A phenylalanine flanked by glycine, isoleucine and leucine side chains marks this helical site, and the starting nanobody was modelled lying against it. The target is a protein containing a signal transduction histidine kinase dimerisation/phosphoacceptor domain, from unclassified Acidobacteriota, and the sequence may represent just one domain.

Target: MTGNDKSRHDFKNQLGIIRGFSEILLAEAAAGDPRRDALEEIHKAASAALDLLDRVFPVDAGAPKSPQGA

Starting nanobody: QVQLQESGGGLVQAGGSLRVSCAASGRTSDIVLRAWFRQAPGKEREFLAAMSPEGRTLYGDSVRGRFTISRDYAKNSVDLQLDGLRPEDTAVYYCAAIFLRRRGSPYVFEYYWGQGTQVTVSS

A model of the two together, with the target as the first chain:
């Protein structure tokens, strides 16, 4: 269903932003920062959601057809 | 495939202000974050500020409300206003465009960097 291509693209971008901010904050966190464990879990969840996105929703229209993963 | 051009660096007295700009051209529509970093001699690159395409912002602790990230839509630039400058702010200031790339599995971030602009703060 080609309507999902725009929705998938938008969803991927939002997950990318979530992961991006969490990755920057992790790189900036000092040893012993009490928020570090929570930031790691946010980053892991965003990464897992991105992987799930490729399996559940096909890639955007106009891109070369890519494997959707196993 | 994205090109970043920094400008606005220079020499300034302590307590002064500068505005550094980062114009982007080429493939800009897939950028996840636009960001500013700096690197002083002998130090690791330090995060300063980032902005999402919707305008959400994140600041590094070291700037403490002295630096402000903003966007100029006409120039497709992301700018950093540097206020209350101190000699320890002396560094090369780099802009970055951060992409999310699929490289098999998983996704990875790919950073594209500008050439940098020197900011020197005299005491």
């Amino acid at each position: 269903m080609t309507g999902n291509d725009k929705s998938r693209h938008d969803f991927k971008n939002q997950l990318g932003i979530i992961r991006g901010f969490s990755e920057i904050l992790l790189a900036e966190a000092a040893a012993g920062d009490p928020r570090r464990d929570a930031l790691e879990e946010i980053h892991k969840a965003a990464s897992a959601a991105l992987d799930l996105l490729d399996r559940v929703f096909p890639v955007d229209a106009g891109a070369p057809k890519s494997p959707q993963g196993a | 495939q994205v090109q970043l051009q920094e400008s606005g660096g220079g020499l300034v007295q302590a307590g002064g202000s500068l505005r550094v700009s980062c114009a982007a051209s080429g493939r800009t529509s897939d950028i996840v974050l636009r960001a500013w970093f700096r690197q002083a001699p002998g130090k690791e690159r330090e995060f300063l500020a980032a902005m999402s395409p919707e305008g959400r912002t994140l600041y590094g602790d070291s700037v403490r409300g002295r630096f402000t990230i903003s966007r100029d839509y006409a120039k497709n630039s992301v700018d950093l206003q540097l206020d209350g400058l101190r000699p320890e702010d002396t560094a090369v200031y780099y802009c970055a465009a951060i992409f999310l790339r699929r490289r098999g599995s998983p996704y990875v971030f790919e950073y594209y960097w500008g050439q940098g602009t020197q900011v020197t703060v005299s005491s």

Nothing was tested at the bench, so all structures and binding effects here are a model's predictions. Residues are numbered sequentially along each chain, not by an antibody scheme. Each round altered the parent sequence, meaning the best design up to that point, and was compared with it. All substitutions were in the nanobody.

## Round 1: position 52

S52F put a large aromatic ring in place of a CDR2 serine that rested against the target's Ile17. The calculation strongly disfavored it. No reliable binding pose emerged, possibly because the ring had too little room so close to the helix.

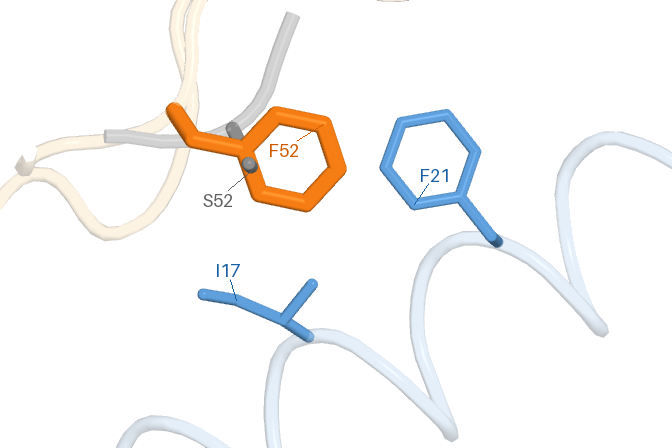
S52F near Ile17 and Phe21, with the old side chain in gray, the new one in orange and target residues in blue. In every panel, a dashed line is a polar contact in that particular model; the description keeps to bonds found in a majority of the models.

## Round 2: position 107

Y107K replaced a CDR3 tyrosine that lay against the target's Lys12, Leu50 and Asp54, with a hydrogen bond to Asp54 and a backbone hydrogen bond involving Arg19. The substitution was predicted to impair binding, and the model could not place the variant with confidence. Lysine might pair with Asp54, but it probably could not replace the ring's broad packing surface.

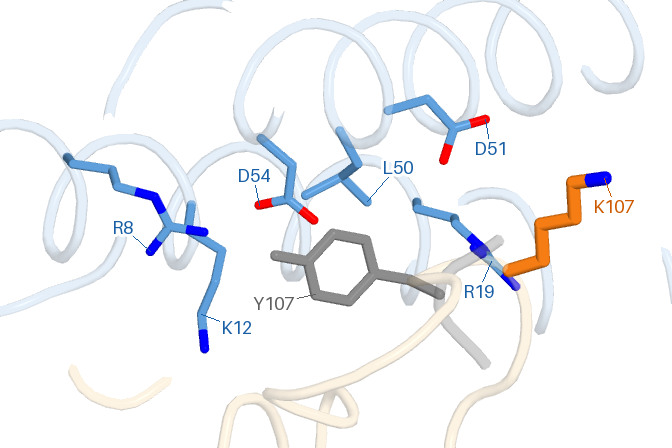
Y107K laid onto the parent's pose, with target residues including Lys12, Arg19, Leu50 and Asp54.

## Round 3: position 105

In CDR3, Ser105 only grazed the target's Asp51 before the substitution S105I. Predicted binding was essentially unchanged, and the parent sequence stayed. Isoleucine made no lasting contact, suggesting a position at the margin of the interface.

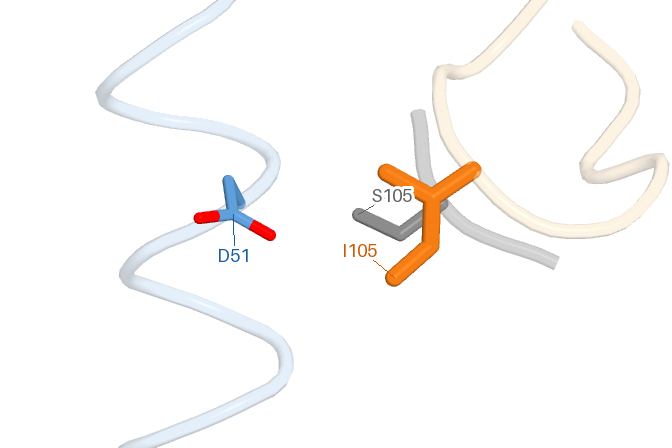
S105I beside the target's Asp51.

## Round 4: position 33

L33G removed a CDR1 side chain that covered the target's Gly20 and Phe21. This was predicted to impair binding severely, and the pose became uncertain. Glycine leaves an open patch on a helix, and the leucine probably filled it while shielding the neighboring ring from water.

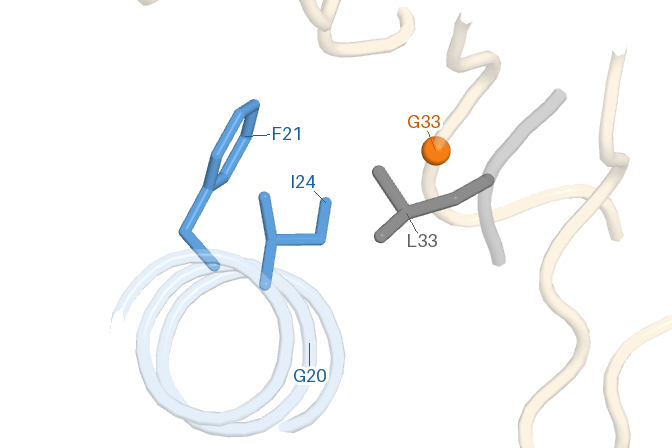
L33G opposite the target's Gly20, Phe21 and Ile24.

## Round 5: position 54

Glu54 in CDR2 formed a hydrogen bond with the target's Gln14, and E54L exchanged it for a nonpolar residue. The variant was disfavored by the calculation. It had no dependable pose, and the loss of a polar partner for the glutamine amide was a plausible cause.

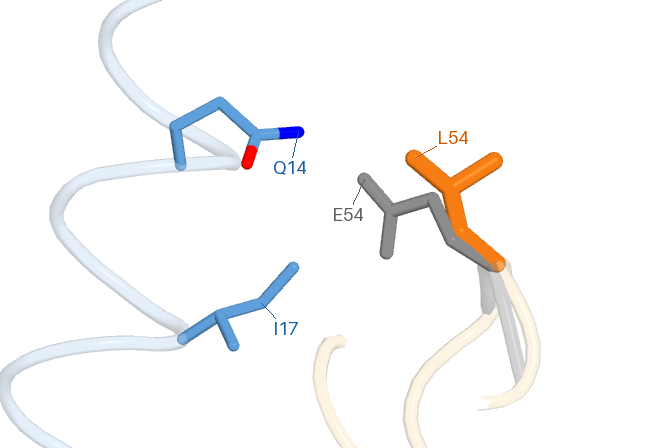
E54L laid onto the parent's pose, near the target's Gln14 and Ile17.

## Round 6: position 111

Y111V shortened a CDR3 residue that just brushed the target's Ile24. The calculation was indifferent, so the substitution was not kept. Valine had no persistent contact with the target, implying that the tyrosine's light touch had contributed little.

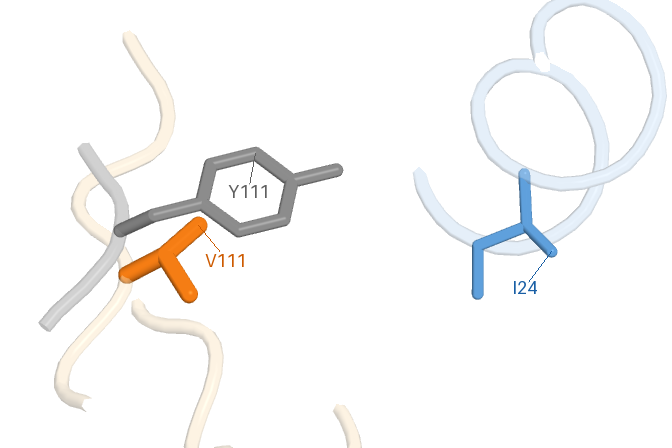
Y111V near the target's Ile24.

## Round 7: positions 105 and 107

S105K and Y107T came together in CDR3. The serine had skimmed the target's Asp51, while the tyrosine had engaged Lys12, Arg19, Leu50 and Asp54. The pair was predicted to impair binding and yielded no trustworthy pose. Losing the ring was the likelier cause, given round 2, but the effect of Lys105 was not isolated.

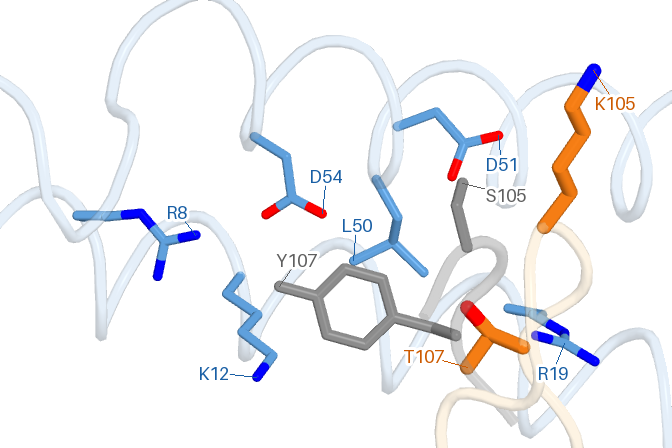
S105K and Y107T with target residues including Lys12, Leu50, Asp51 and Asp54.

## Round 8: positions 52 and 109

S52I enlarged the CDR2 serine next to the target's Ile17, and F109W enlarged a CDR3 ring lying over Arg19, Gly20 and Glu23. The calculation disfavored the combination and settled on no clear pose. Either larger side chain could have crowded the helix, and this variant could not distinguish them.

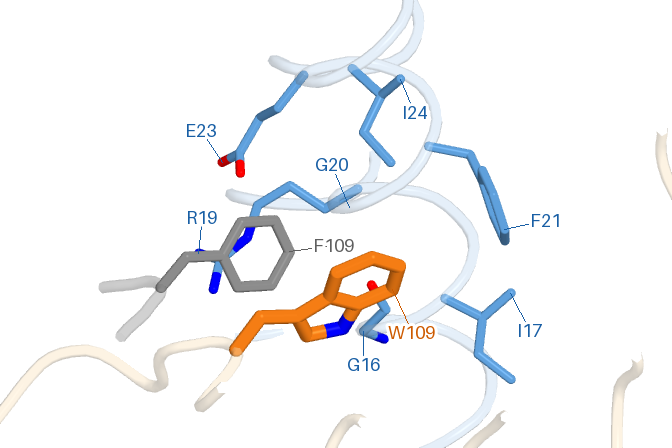
F109W with target residues including Arg19, Gly20 and Glu23.

## Round 9: position 53

P53W replaced a CDR2 proline that leaned on the target's Ile17. Binding was predicted to stay much the same, and proline was retained. Tryptophan only glanced off Asn13 and Ile17, so its extra surface apparently went unused.

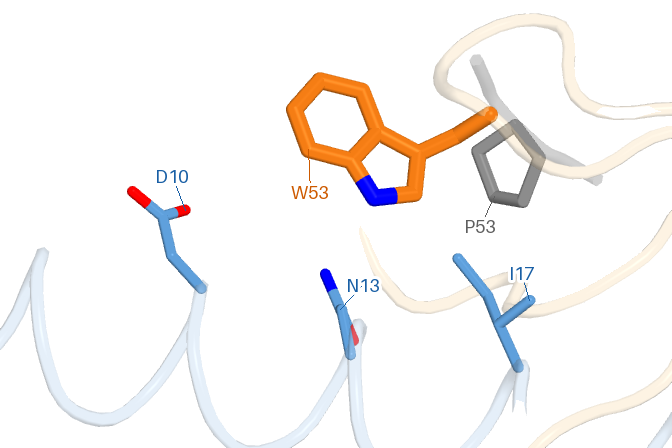
P53W near the target's Asp10, Asn13 and Ile17.

## Round 10: position 56

Arg56 in CDR2 lay against the target's Phe21, and R56I made it shorter and uncharged. The calculation neither favored nor disfavored this, leaving the parent sequence in place. Isoleucine kept the contact, and the nanobody's Ser52 now also reached Phe21. The arginine's charge therefore seemed dispensable.

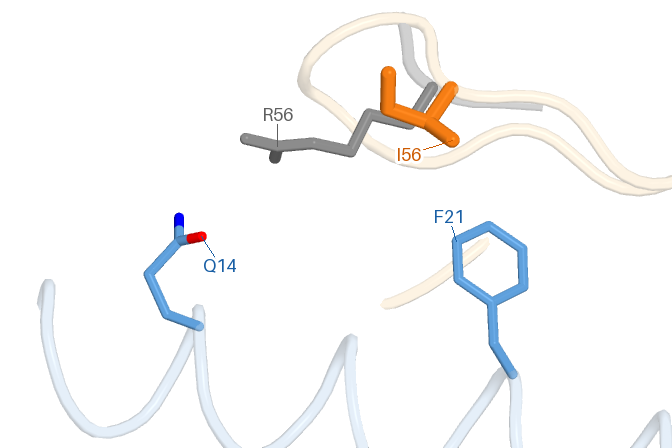
R56I with the target's Gln14 and Phe21.

## Round 11: positions 54 and 56

E54D shortened the acid bonded to the target's Gln14, while R56Y replaced the arginine against Phe21. Together they made no appreciable difference to predicted binding and were not carried forward. Aspartate kept the hydrogen bond, tyrosine met Phe21, and Ser52 again touched that ring. Both positions appeared to accept replacements that did the same job.

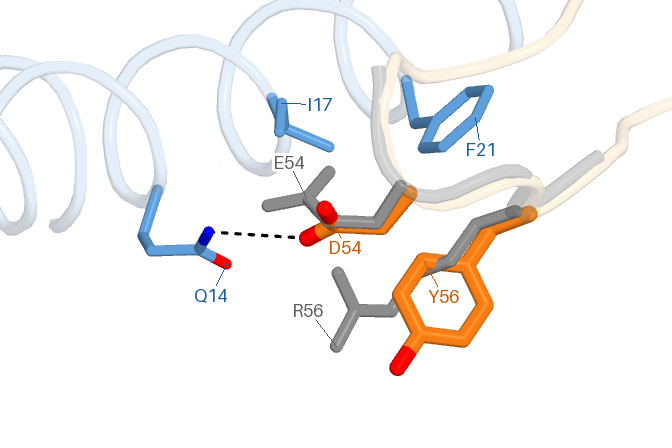
E54D and R56Y with the target's Gln14, Ile17 and Phe21.

## Round 12: position 52

S52D introduced a short acidic side chain where the CDR2 serine met the target's Ile17. It was favored by the calculation and entered the parent sequence. Aspartate touched both Ile17 and Phe21, perhaps fitting a space too tight for phenylalanine. The contacts did not fully explain the gain, since no salt bridge to the target appeared and serine had reached Phe21 in rounds 10 and 11 without benefit.

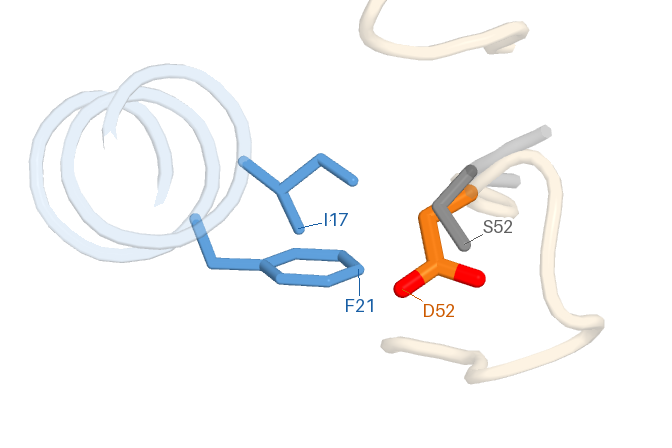
S52D against the target's Ile17 and Phe21.

## Round 13: position 53

With Asp52 in place, P53S exchanged the proline on the target's Ile17 for a small polar residue. Predicted binding held level, and the substitution was dropped. Serine made only faint contact with Ile17, while the nanobody's Leu100 picked up Lys12. Taken with round 9, this suggested a tolerant position.

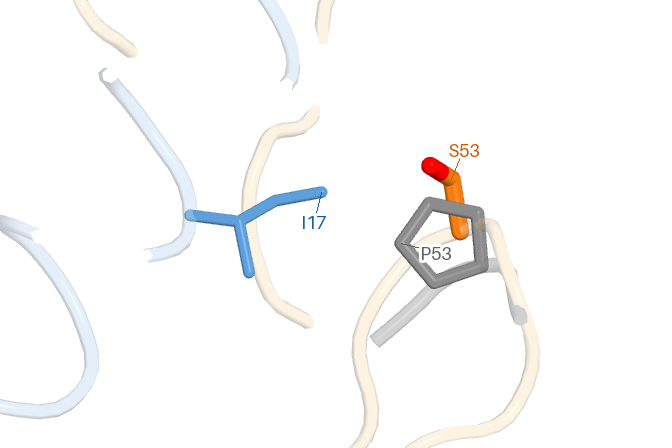
P53S beside the target's Ile17.

## Round 14: position 109

F109E put an acid in place of the CDR3 ring covering the target's Arg19, Gly20 and Glu23. The substitution was predicted to improve binding and joined Asp52 in the parent sequence. Glutamate formed a salt bridge with Arg19, although it also sat near the like charge of Glu23. The ion pair may have helped, as may the removal of a rigid ring from the helix surface.

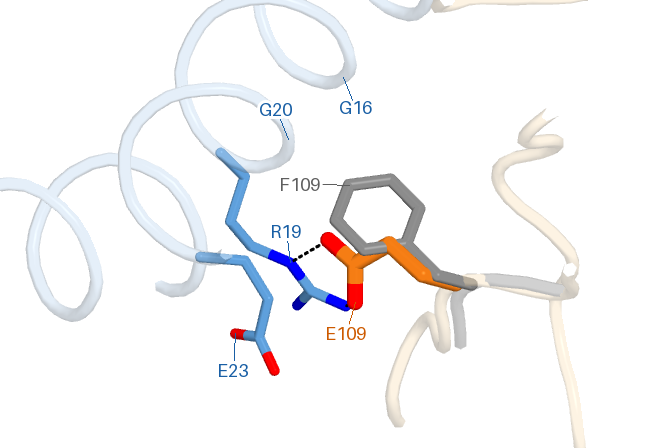
F109E with the target's Gly16, Arg19, Gly20 and Glu23.

## Round 15: position 109

E109Y brought an aromatic ring to the position where glutamate paired with the target's Arg19 and lay close to Glu23. It was heavily disfavored by the calculation, so glutamate stayed. Tyrosine lay against Arg19, Gly20 and Glu23 and hydrogen-bonded to the backbone of Gly16 and Gly20. These contacts did not explain so large a loss, though the salt bridge was gone and a ring may have fitted poorly here.

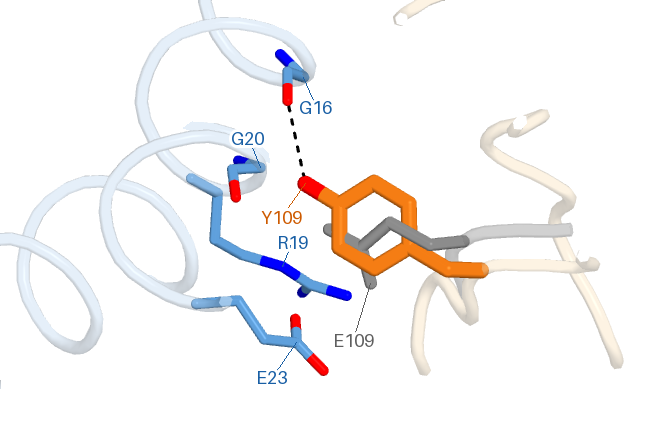
E109Y with the target's Gly16, Arg19, Gly20 and Glu23.

## Round 16: positions 106 and 109

P106T replaced a CDR3 proline that had no stable target contact, and E109L replaced the glutamate between the target's Arg19 and Glu23. The pair was predicted to improve binding, and both were kept. Thr106 remained off the target, while Leu109 settled against Gly20 and Glu23. Elsewhere, the nanobody's Leu100 reached Lys12, and its Arg102 came near the like-charged Arg8.

Leucine gave up the salt bridge but also removed the likely repulsion from Glu23, without restoring a ring. Threonine could have altered the loop's shape or flexibility, so neither substitution could be credited alone.

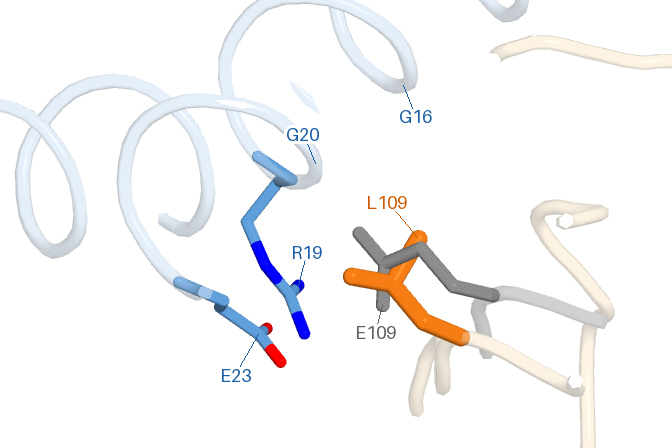
E109L with the target's Gly16, Arg19, Gly20 and Glu23.

## What the predictions favor

The best design overall came from round 16 and differed from the start by S52D, P106T and F109L. It was strongly favored over the starting nanobody by the calculation, and its interface was modelled with confidence.

Final nanobody: QVQLQESGGGLVQAGGSLRVSCAASGRTSDIVLRAWFRQAPGKEREFLAAMDPEGRTLYGDSVRGRFTISRDYAKNSVDLQLDGLRPEDTAVYYCAAIFLRRRGSTYVLEYYWGQGTQVTVSS

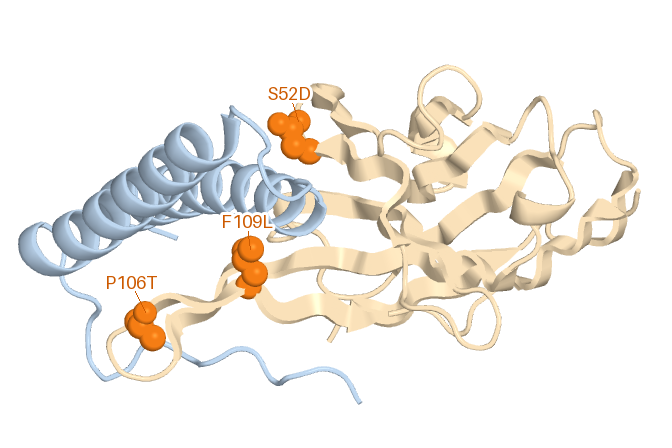
The whole final complex, with the target in pale blue, the nanobody in pale orange and side chains that differ from the start as orange spheres.

The predictions favor nonpolar cover over the target's Gly16, Ile17, Gly20, Phe21, Ile24 and Leu25. The nanobody's Leu33 appeared central to this, accompanied by Val32, Phe47 and Leu58, which were never varied. In CDR3, Tyr107 seemed to anchor the contact with Lys12, Leu50 and Asp54. Leu100, the Arg102 salt bridge to Asp54 and a hydrogen bond from Asp30 to the target's His9 were present in the final model but went untested.

At nanobody position 52 the calculation preferred a short aspartate, and at 54 an acid able to hydrogen-bond with the target's Gln14. At 109 it preferred a nonaromatic side chain, either glutamate or, in the company of Thr106, leucine. Positions 53, 56, 105 and 111 tolerated change without predicted gain. The predictions argue against a bulky residue at 52, an aromatic ring at 109, a nonpolar replacement at 54, and stripping away Leu33 or Tyr107.